Target, catechol 2,3-dioxygenase from Myxococcota: MTAVSPKATGIHHVSITVNDYERSRAFYTRLFELLGGQVVMDVVGAPHKHEGCRMMLLAAGQFMLGVWEAAPEHRGRAFDRYSVGLHHFAIALDSRAAIDEVHRRLVEAGVEILDAPAEYPYAPGYYAVFFTDPDGIKLELVHM

Starting minibinder, 81 residues: GDLDAAGMAQLQKMYDELTRVVQAFKDNKDDPAKQKELLAEIDQIFQDILDYARSEGASGHVRLFKNIIPFVYREVMGLNQ

Modelled complex:
């Protein structure tokens, strides 16, 4: 048998739904600029499930994030990382210094820091910072 | 393969134009002839961005943008390409 050994190469993209589009736009635009990324697109009238709602696409490195405005009937829901669903996601950075720099800028911007930059016992050299977006979604930046 | 500040600014201008035409496509969902014209324009903008990144030797951006294209068609425009 000629073996094709499937190999994952990483997360291609993540999409999240947010309560207050303009607040999240400001947060993620700033965050992705700090990560060396850009806003690719910011549009109204997402496909049929979100008609009239806005969405943006951001990219940094080989990672893409979709940020989708919740329809009016779905707004106001609290994010709860302990309920079934998303707990958090992590973006890898290329150095400890990059994590420290982004952390400094997040603090300047008044972002809630859950756990400051440090080595964590998850693996040798695992350096990370944990914080929340405007809806309380848990985010992590990591270098190892 | 990365772009310097001037290159990132140029790429942003091209992204802004892409956004404008994609928005026009979405705003004309009931006009198939207009959508066909706008789709051709979108296809050209995609090619222009790839050509720009290639001309700058920005191989990382070339790879990234190849992933952006199908996302925009499927997730943003609602197409199966």
């Amino acid at each position: 048998m000629t073996a094709v050994s499937p190999k994952a190469t990483g997360i291609h993209h993540v999409s999240i739904t947010v309560n207050d589009y303009e607040r999240s736009r400001a947060f993620y635009t700033r965050l992705f600029e700090l990560l060396g990324g850009q806003v690719v697109m910011d549009v109204v009238g997402a496909p049929h499930k979100h008609e009239g709602c806005r969405m943006m696409l951001l990219a940094a490195g080989q990672f893409m994030l979709g940020v989708w405005e919740a329809a009016p009937e779905h707004r106001g829901r609290a994010f709860d990382r302990y309920s079934v669903g998303l707990h958090h996601f992590a973006i890898a950075l290329d150095s400890r210094a990059a994590i420290d720099e982004v952390h400094r800028r997040l603090v300047e911007a008044g972002v809630e820091i859950l756990d400051a930059p440090a080595e964590y016992p998850y693996a040798p050299g695992y350096y990370a910072v944990f914080f929340t977006d405007p809806d309380g979604i848990k985010l992590e930046l990591v270098h190892m | 393969g990365d772009l310097d500040a001037a290159g990132m600014a140029q790429l942003q201008k091209m992204y802004d134009e892409l956004t404008r035409v994609v928005q026009a496509f979405k705003d004309n969902k009931d006009d198939p002839a207009k959508q066909k014209e706008l789709l051709a324009e979108i296809d050209q903008i995609f090619q222009d961005i790839l050509d720009y990144a290639r001309s700058e030797g920005a191989s990382g951006h070339v790879r990234l943008f190849k992933n952006i294209i199908p996302f925009v068609y499927r997730e943003v425009m609602g197409l199966n390409q």

The site on the target was mostly β-strand, with hydrophobic side chains such as V40, M41, V43, M55, L57, M64 and W68, and loops carrying H12, G45 to K49, G61 and Q62. Helix 1 of the binder lay along the target from Q38 to G45, while helix 3 reached from the target's Q62 across to W68. All structures and binding effects below were predicted by a model, and experiments might show otherwise.

Each variant was built on and compared with the incumbent, the best design up to that point. Substitutions always refer to the binder.

## Variant 1

A53→L in helix 2 and M77→L in helix 3 replaced residues that had no lasting contact with the target. The pair was predicted to boost binding, and both substitutions were carried forward. Neither leucine engaged the target, so contacts did not explain the gain. Better packing within the binder was one possibility.

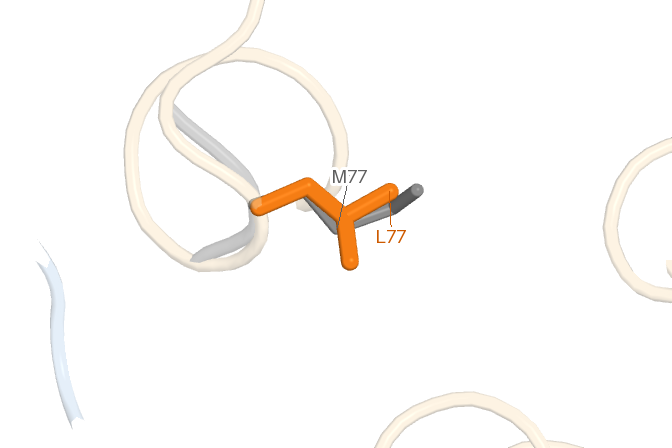
M77→L, with no target residue near enough to draw; close-ups show old side chains in gray, new ones in orange and target residues in blue. These views use one predicted model apiece and draw its polar contacts as dashes; the description keeps to bonds found in a majority of the models.

## Variant 2

V22→A shortened a helix 1 residue that rested on target M41, and I68→S altered a helix 3 residue lying against target V40 and M64. Binding was predicted to diminish sharply. A22 only grazed target M41 and V43, and S68 kept target M64 but lost V40. The smaller side chains probably left this hydrophobic surface poorly covered.

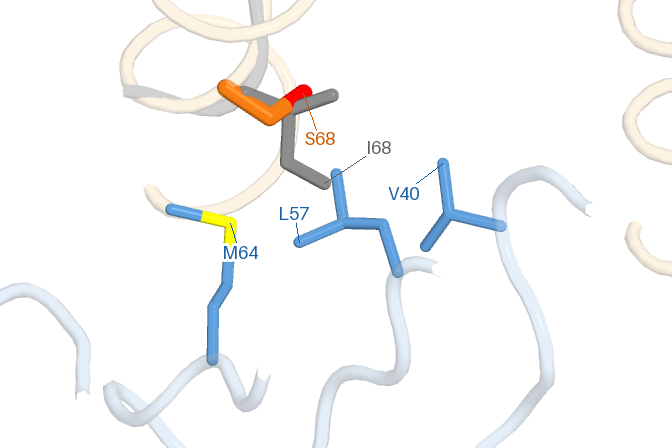
I68→S beside target V40, L57 and M64.

## Variant 3

L18→F and V22→Y put aromatic rings at two helix 1 positions that touched target M41. A large drop in binding was predicted. F18 still met target M41, but Y22 moved to target V43 and hydrogen-bonded to the backbone of V44 and G45. Binder T19 lost its hydrogen bond to the target V40 backbone and its contact with M41, suggesting that the added bulk disturbed the seating of the helix.

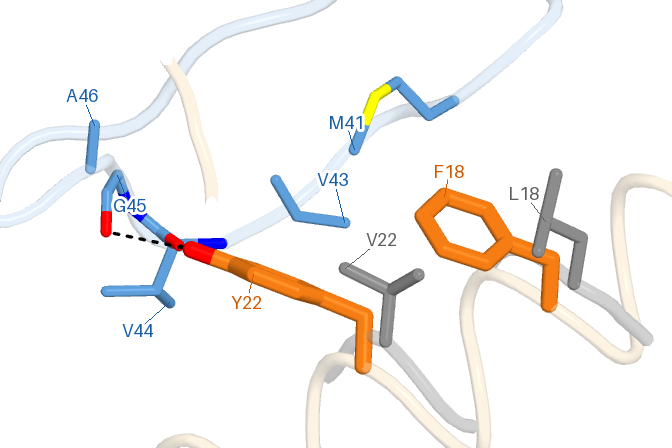
V22→Y and L18→F near target M41 and V43 to A46.

## Variant 4

In helix 3, L64→A trimmed a leucine that sat against target A59 and Q62, and R74→S removed an arginine that brushed target H48. Together they were predicted to diminish binding greatly. A64 made only glancing contact with target G61 and Q62, and S74 made none that persisted. Lost leucine packing was the likelier cause, though the effects were not separated.

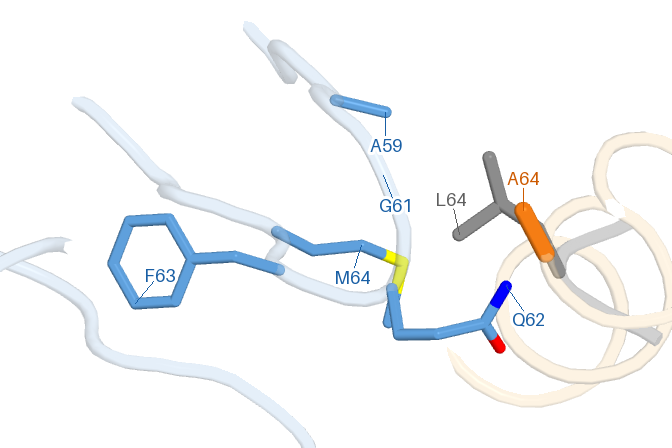
L64→A beside target A59 and G61 to M64.

## Variant 5

Q12→F replaced a helix 1 glutamine that hydrogen-bonded to target Q38 and the V39 backbone. K29→Y changed a loop lysine that touched target E51 only lightly in the incumbent. The variant was predicted to diminish binding, and was dropped. F12 leaned on target Q38 but could not form the hydrogen bonds, binder M8 lost its hold on that same residue, and Y29 found no regular partner. This stretch of strand seemed to suit a polar amide better than a ring.

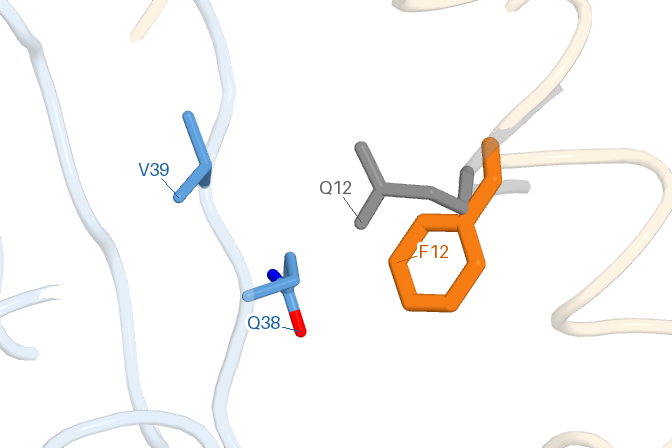
Q12→F next to target Q38 and V39.

## Variant 6

F71→Y added a hydroxyl to the helix 3 ring that lay on target H13, M55 and L57, while R74→M removed the arginine near target H48. Predicted binding diminished steeply. Y71 kept the same neighbors and M74 stayed clear of the target, so the contacts explained little. The hydroxyl may have been buried without a partner, or the arginine may have mattered more than its faint contact implied.

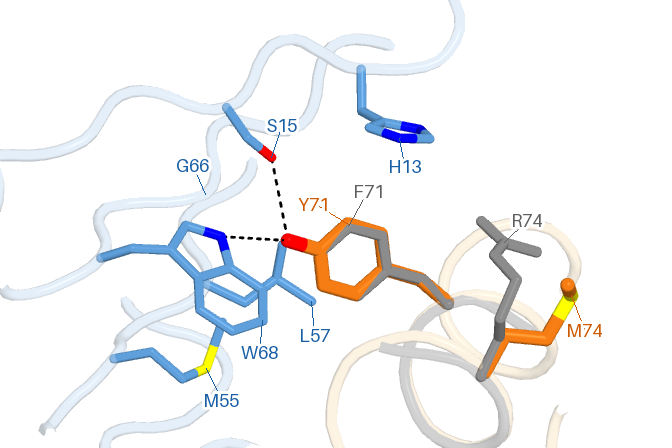
F71→Y and R74→M, with target H13, S15, M55, L57 and W68.

## Variant 7

V22→L lengthened the valine on target M41, and K29→L replaced the lysine near target E51. These substitutions were predicted to diminish binding. L22 stayed on target M41 and L29 reached target P47, but binder L18 and T19 both lost M41. T19 also shifted its hydrogen bond from the target backbone at V40 to D42. Even modest growth at position 22 may have displaced its neighbors.

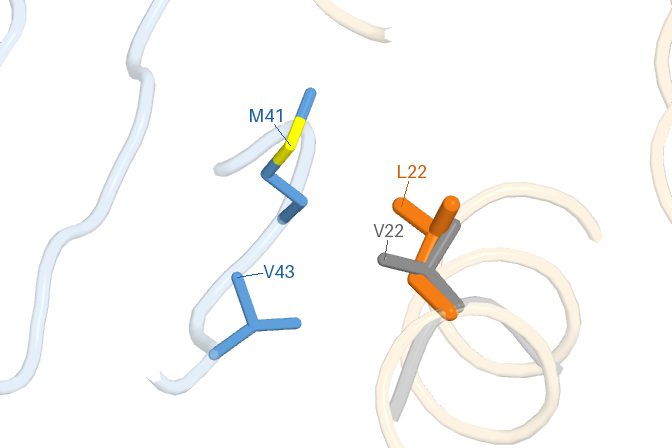
V22→L beside target M41 and V43.

## Variant 8

V22→L, again at the contact with target M41, was paired with L64→V, at the contact with target A59 and Q62. The predicted loss of binding was large. L22 held target M41, while binder L18 again let go of it. V64 touched target Q62 and M64 but no longer A59. The steeper fall than in variant 7 hinted that valine was too short at position 64, although the variants also differed at position 29.

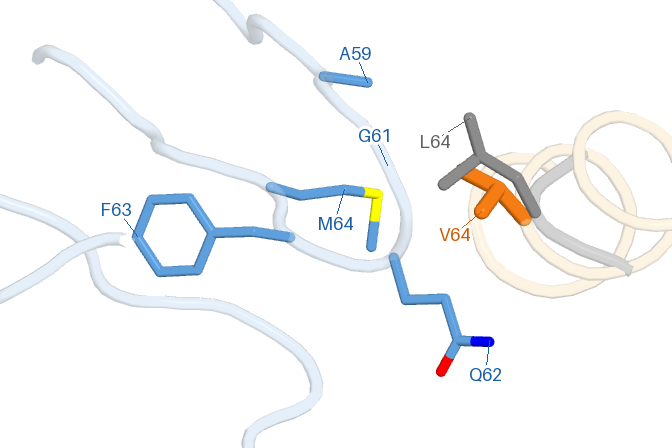
L64→V near target A59 and G61 to M64.

## Variant 9

K26→N replaced a helix 1 lysine that lay along target V43 and G45 and hydrogen-bonded to the G45 backbone. E75→P changed a helix 3 glutamate resting on target W68. Binding was expected to diminish with this pair. N26 touched only target G45, without the hydrogen bond, and P75 still met target W68. Asparagine probably lacked the reach of lysine, and proline, which has no backbone NH, may have strained helix 3.

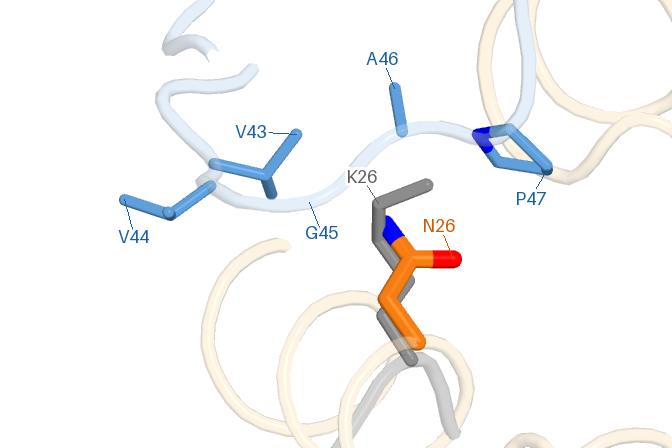
K26→N alongside target V43 to P47.

## Variant 10

I68→E and F71→H changed the helix 3 residues that covered target V40 and M64, and target H13, M55 and L57, respectively. The combination was predicted to diminish binding severely. E68 kept target M64 and hydrogen-bonded to target H12 but left V40, while H71 had no stable contact at all. The new polar bond apparently could not repay the lost hydrophobic burial.

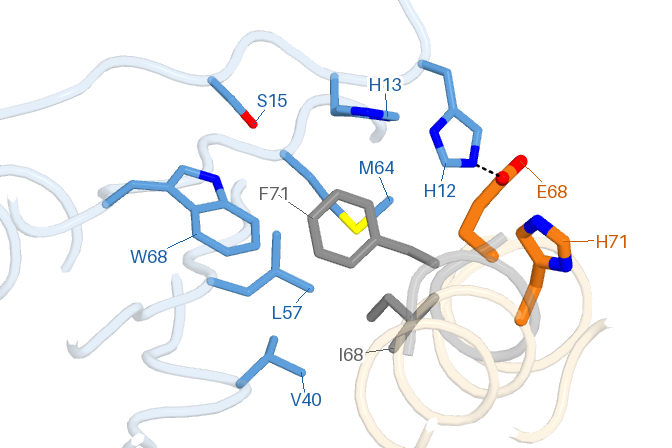
I68→E and F71→H, with target H12, H13, V40, L57 and M64.

## Variant 11

Q12→F again removed the amide bonded to target Q38 and V39, this time with Y15→I, at a helix 1 tyrosine spanning target Q38 and V40. Predictions showed greatly diminished binding. F12 touched target Q38 without hydrogen bonding, I15 reached only target V40, and binder M8 lost target Q38. The outcome was poorer than in variant 5, which suggested, without isolating it, a contribution from the broad tyrosine ring.

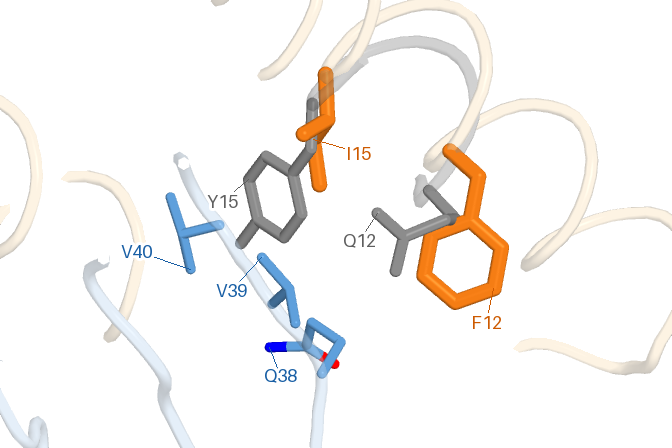
Y15→I and Q12→F beside target Q38, V39 and V40.

## Variant 12

R74→K kept the positive charge near target H48, and V76→A shortened a helix 3 valine seated on target M41 and M55. Binding was predicted to diminish drastically. The binder could not be placed reliably, so no new contacts could be read. A gap over the target methionines seemed a more plausible cause than the conservative change to lysine.

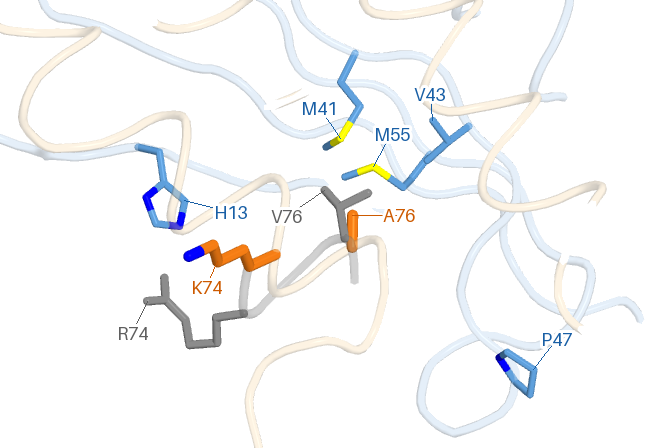
V76→A and R74→K, with target H13, M41, V43, P47 and M55.

## Variant 13

F71→D put a charge where the ring had met target H13, M55 and L57, and V76→N put an amide where valine had met target M41 and M55. Here a very marked loss of binding was predicted. The position of the binder was again too uncertain to assign contacts. Burying these polar groups on a largely hydrophobic surface would probably have cost them their water with little in return.

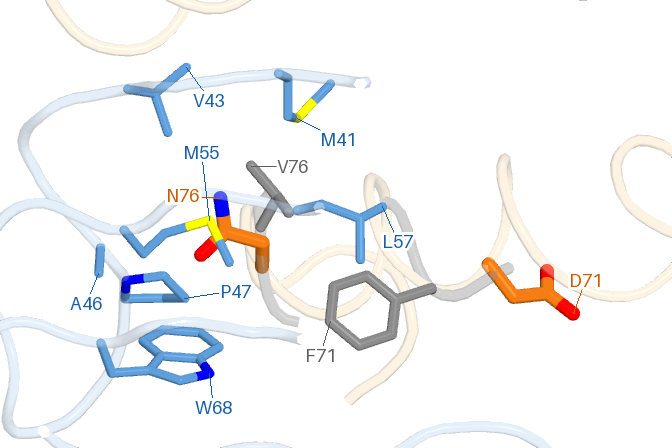
V76→N and F71→D, laid onto the earlier design's pose, near target M41, V43, M55, L57 and W68.

## Variant 14

Q12→W replaced the glutamine bonded to target Q38 and V39, and V76→I slightly enlarged the valine on target M41 and M55. The result was diminished binding in the prediction. I76 kept the valine's partners. W12 touched target Q38 without the hydrogen bonds, and binder M8 lost Q38, just as with phenylalanine. That pattern pointed to position 12, though isoleucine was not tested alone.

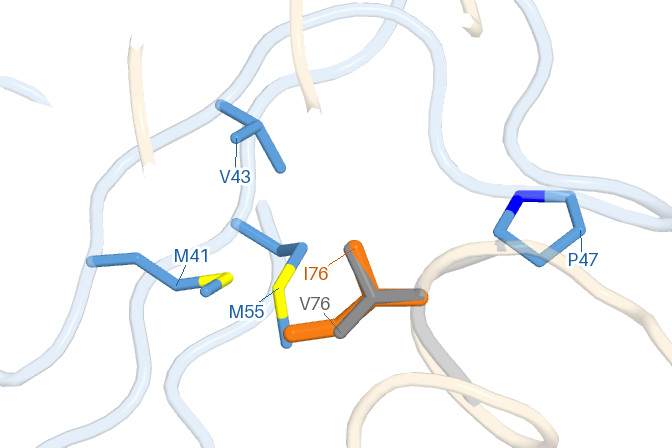
V76→I beside target M41, V43, P47 and M55.

## Variant 15

L64→E introduced a negative charge against target A59 and Q62, and E75→K reversed the charge next to target W68. The changes were predicted to diminish binding heavily. E64 touched target A59 and G61 instead, and binder G60 lost its backbone hydrogen bond to target Q62. K75 merely skimmed target P47 and W68. Helix 3 appeared to have loosened at both ends of its contact surface.

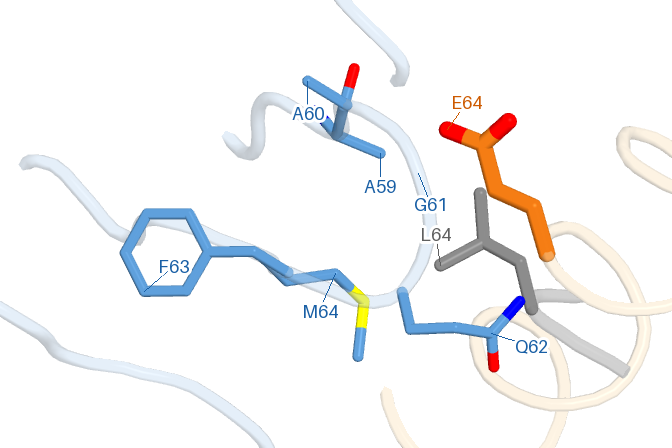
L64→E next to target A59 to M64.

## Variant 16

V22→F and V76→Y placed rings at the valines touching target M41, the latter of which also touched M55. Modelled binding diminished substantially. Both rings reached further, F22 to target V43 and Y76 to target L57 and W68. However, binder T19 lost target M41, binder N67 lost target H12, and binder Q12 lost its side-chain hydrogen bond to target Q38. The rings probably pushed the helices out of their close fit.

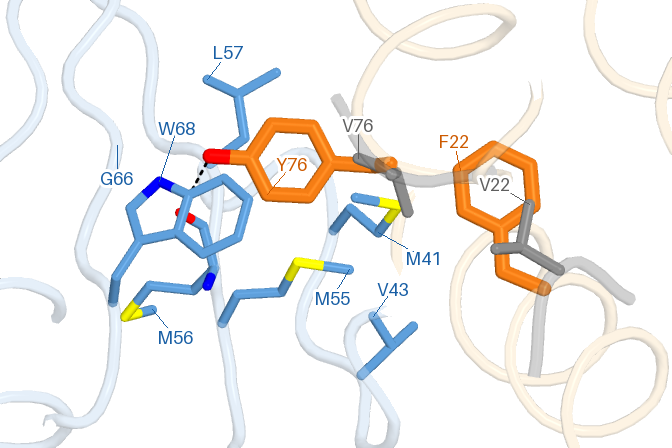
V76→Y and V22→F, with target M41, V43, M55, L57 and W68.

## Variant 17

K26→L replaced the lysine that lay on target V43 and hydrogen-bonded to the G45 backbone, and V72→I enlarged a helix 3 valine on target M41. This pair was predicted to boost binding, and it became the incumbent. L26 gave up the hydrogen bond but covered target V43, G45 and A46, while I72 stayed on target M41. Leucine may have suited that nonpolar patch, and isoleucine may have filled spare room, but neither could be credited alone.

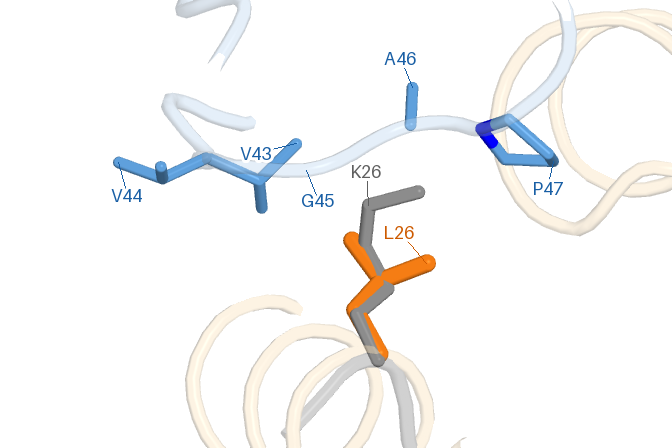
K26→L alongside target V43 to P47.

## Final design

The best design overall: GDLDAAGMAQLQKMYDELTRVVQAFLDNKDDPAKQKELLAEIDQIFQDILDYLRSEGASGHVRLFKNIIPFIYREVLGLNQ

It carried A53→L, M77→L, K26→L and V72→I. Its interface was modelled with confidence, and together the substitutions were predicted to boost binding greatly over the start.

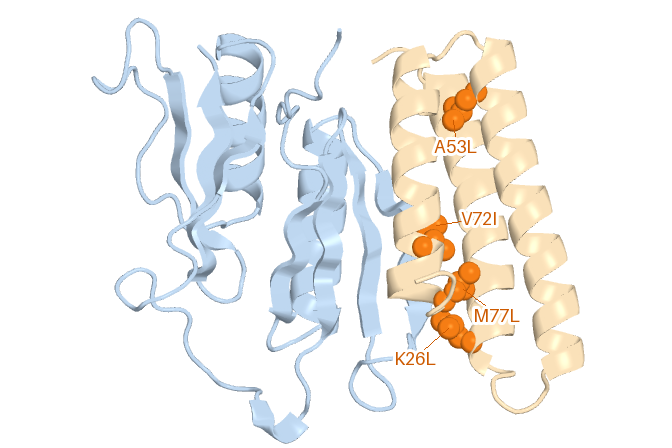
The final complex, with the target in pale blue, the binder in pale orange and the side chains that differ from the start as orange spheres.

## What the target wanted

Because substitutions came in pairs, preferences at single positions were inferences. The predictions favored a snug aliphatic cluster around target M41 and M55, formed by binder L18, V22, I72 and V76. Every variant that resized V22 or V76 fared worse, even when larger side chains reached more of the target. Elsewhere on helix 3, they favored binder F71 over target H13, M55 and L57, binder I68 over target V40 and M64, and binder L64 against target A59 and Q62. Binder E75, on target W68, and R74 were best left unchanged.

Along the target strand from Q38 to V44, the predictions favored hydrogen bonding by binder Q12, T19 and Q23, with the ring of binder Y15 spanning target Q38 and V40. They favored leucine at binder position 26, where that strand entered a loop, and at 53 and 77, away from the target. They disfavored aromatic rings at binder positions 12, 22 and 76, shorter side chains at the hydrophobic contacts, and polar or charged groups at 64, 68, 71 and 76.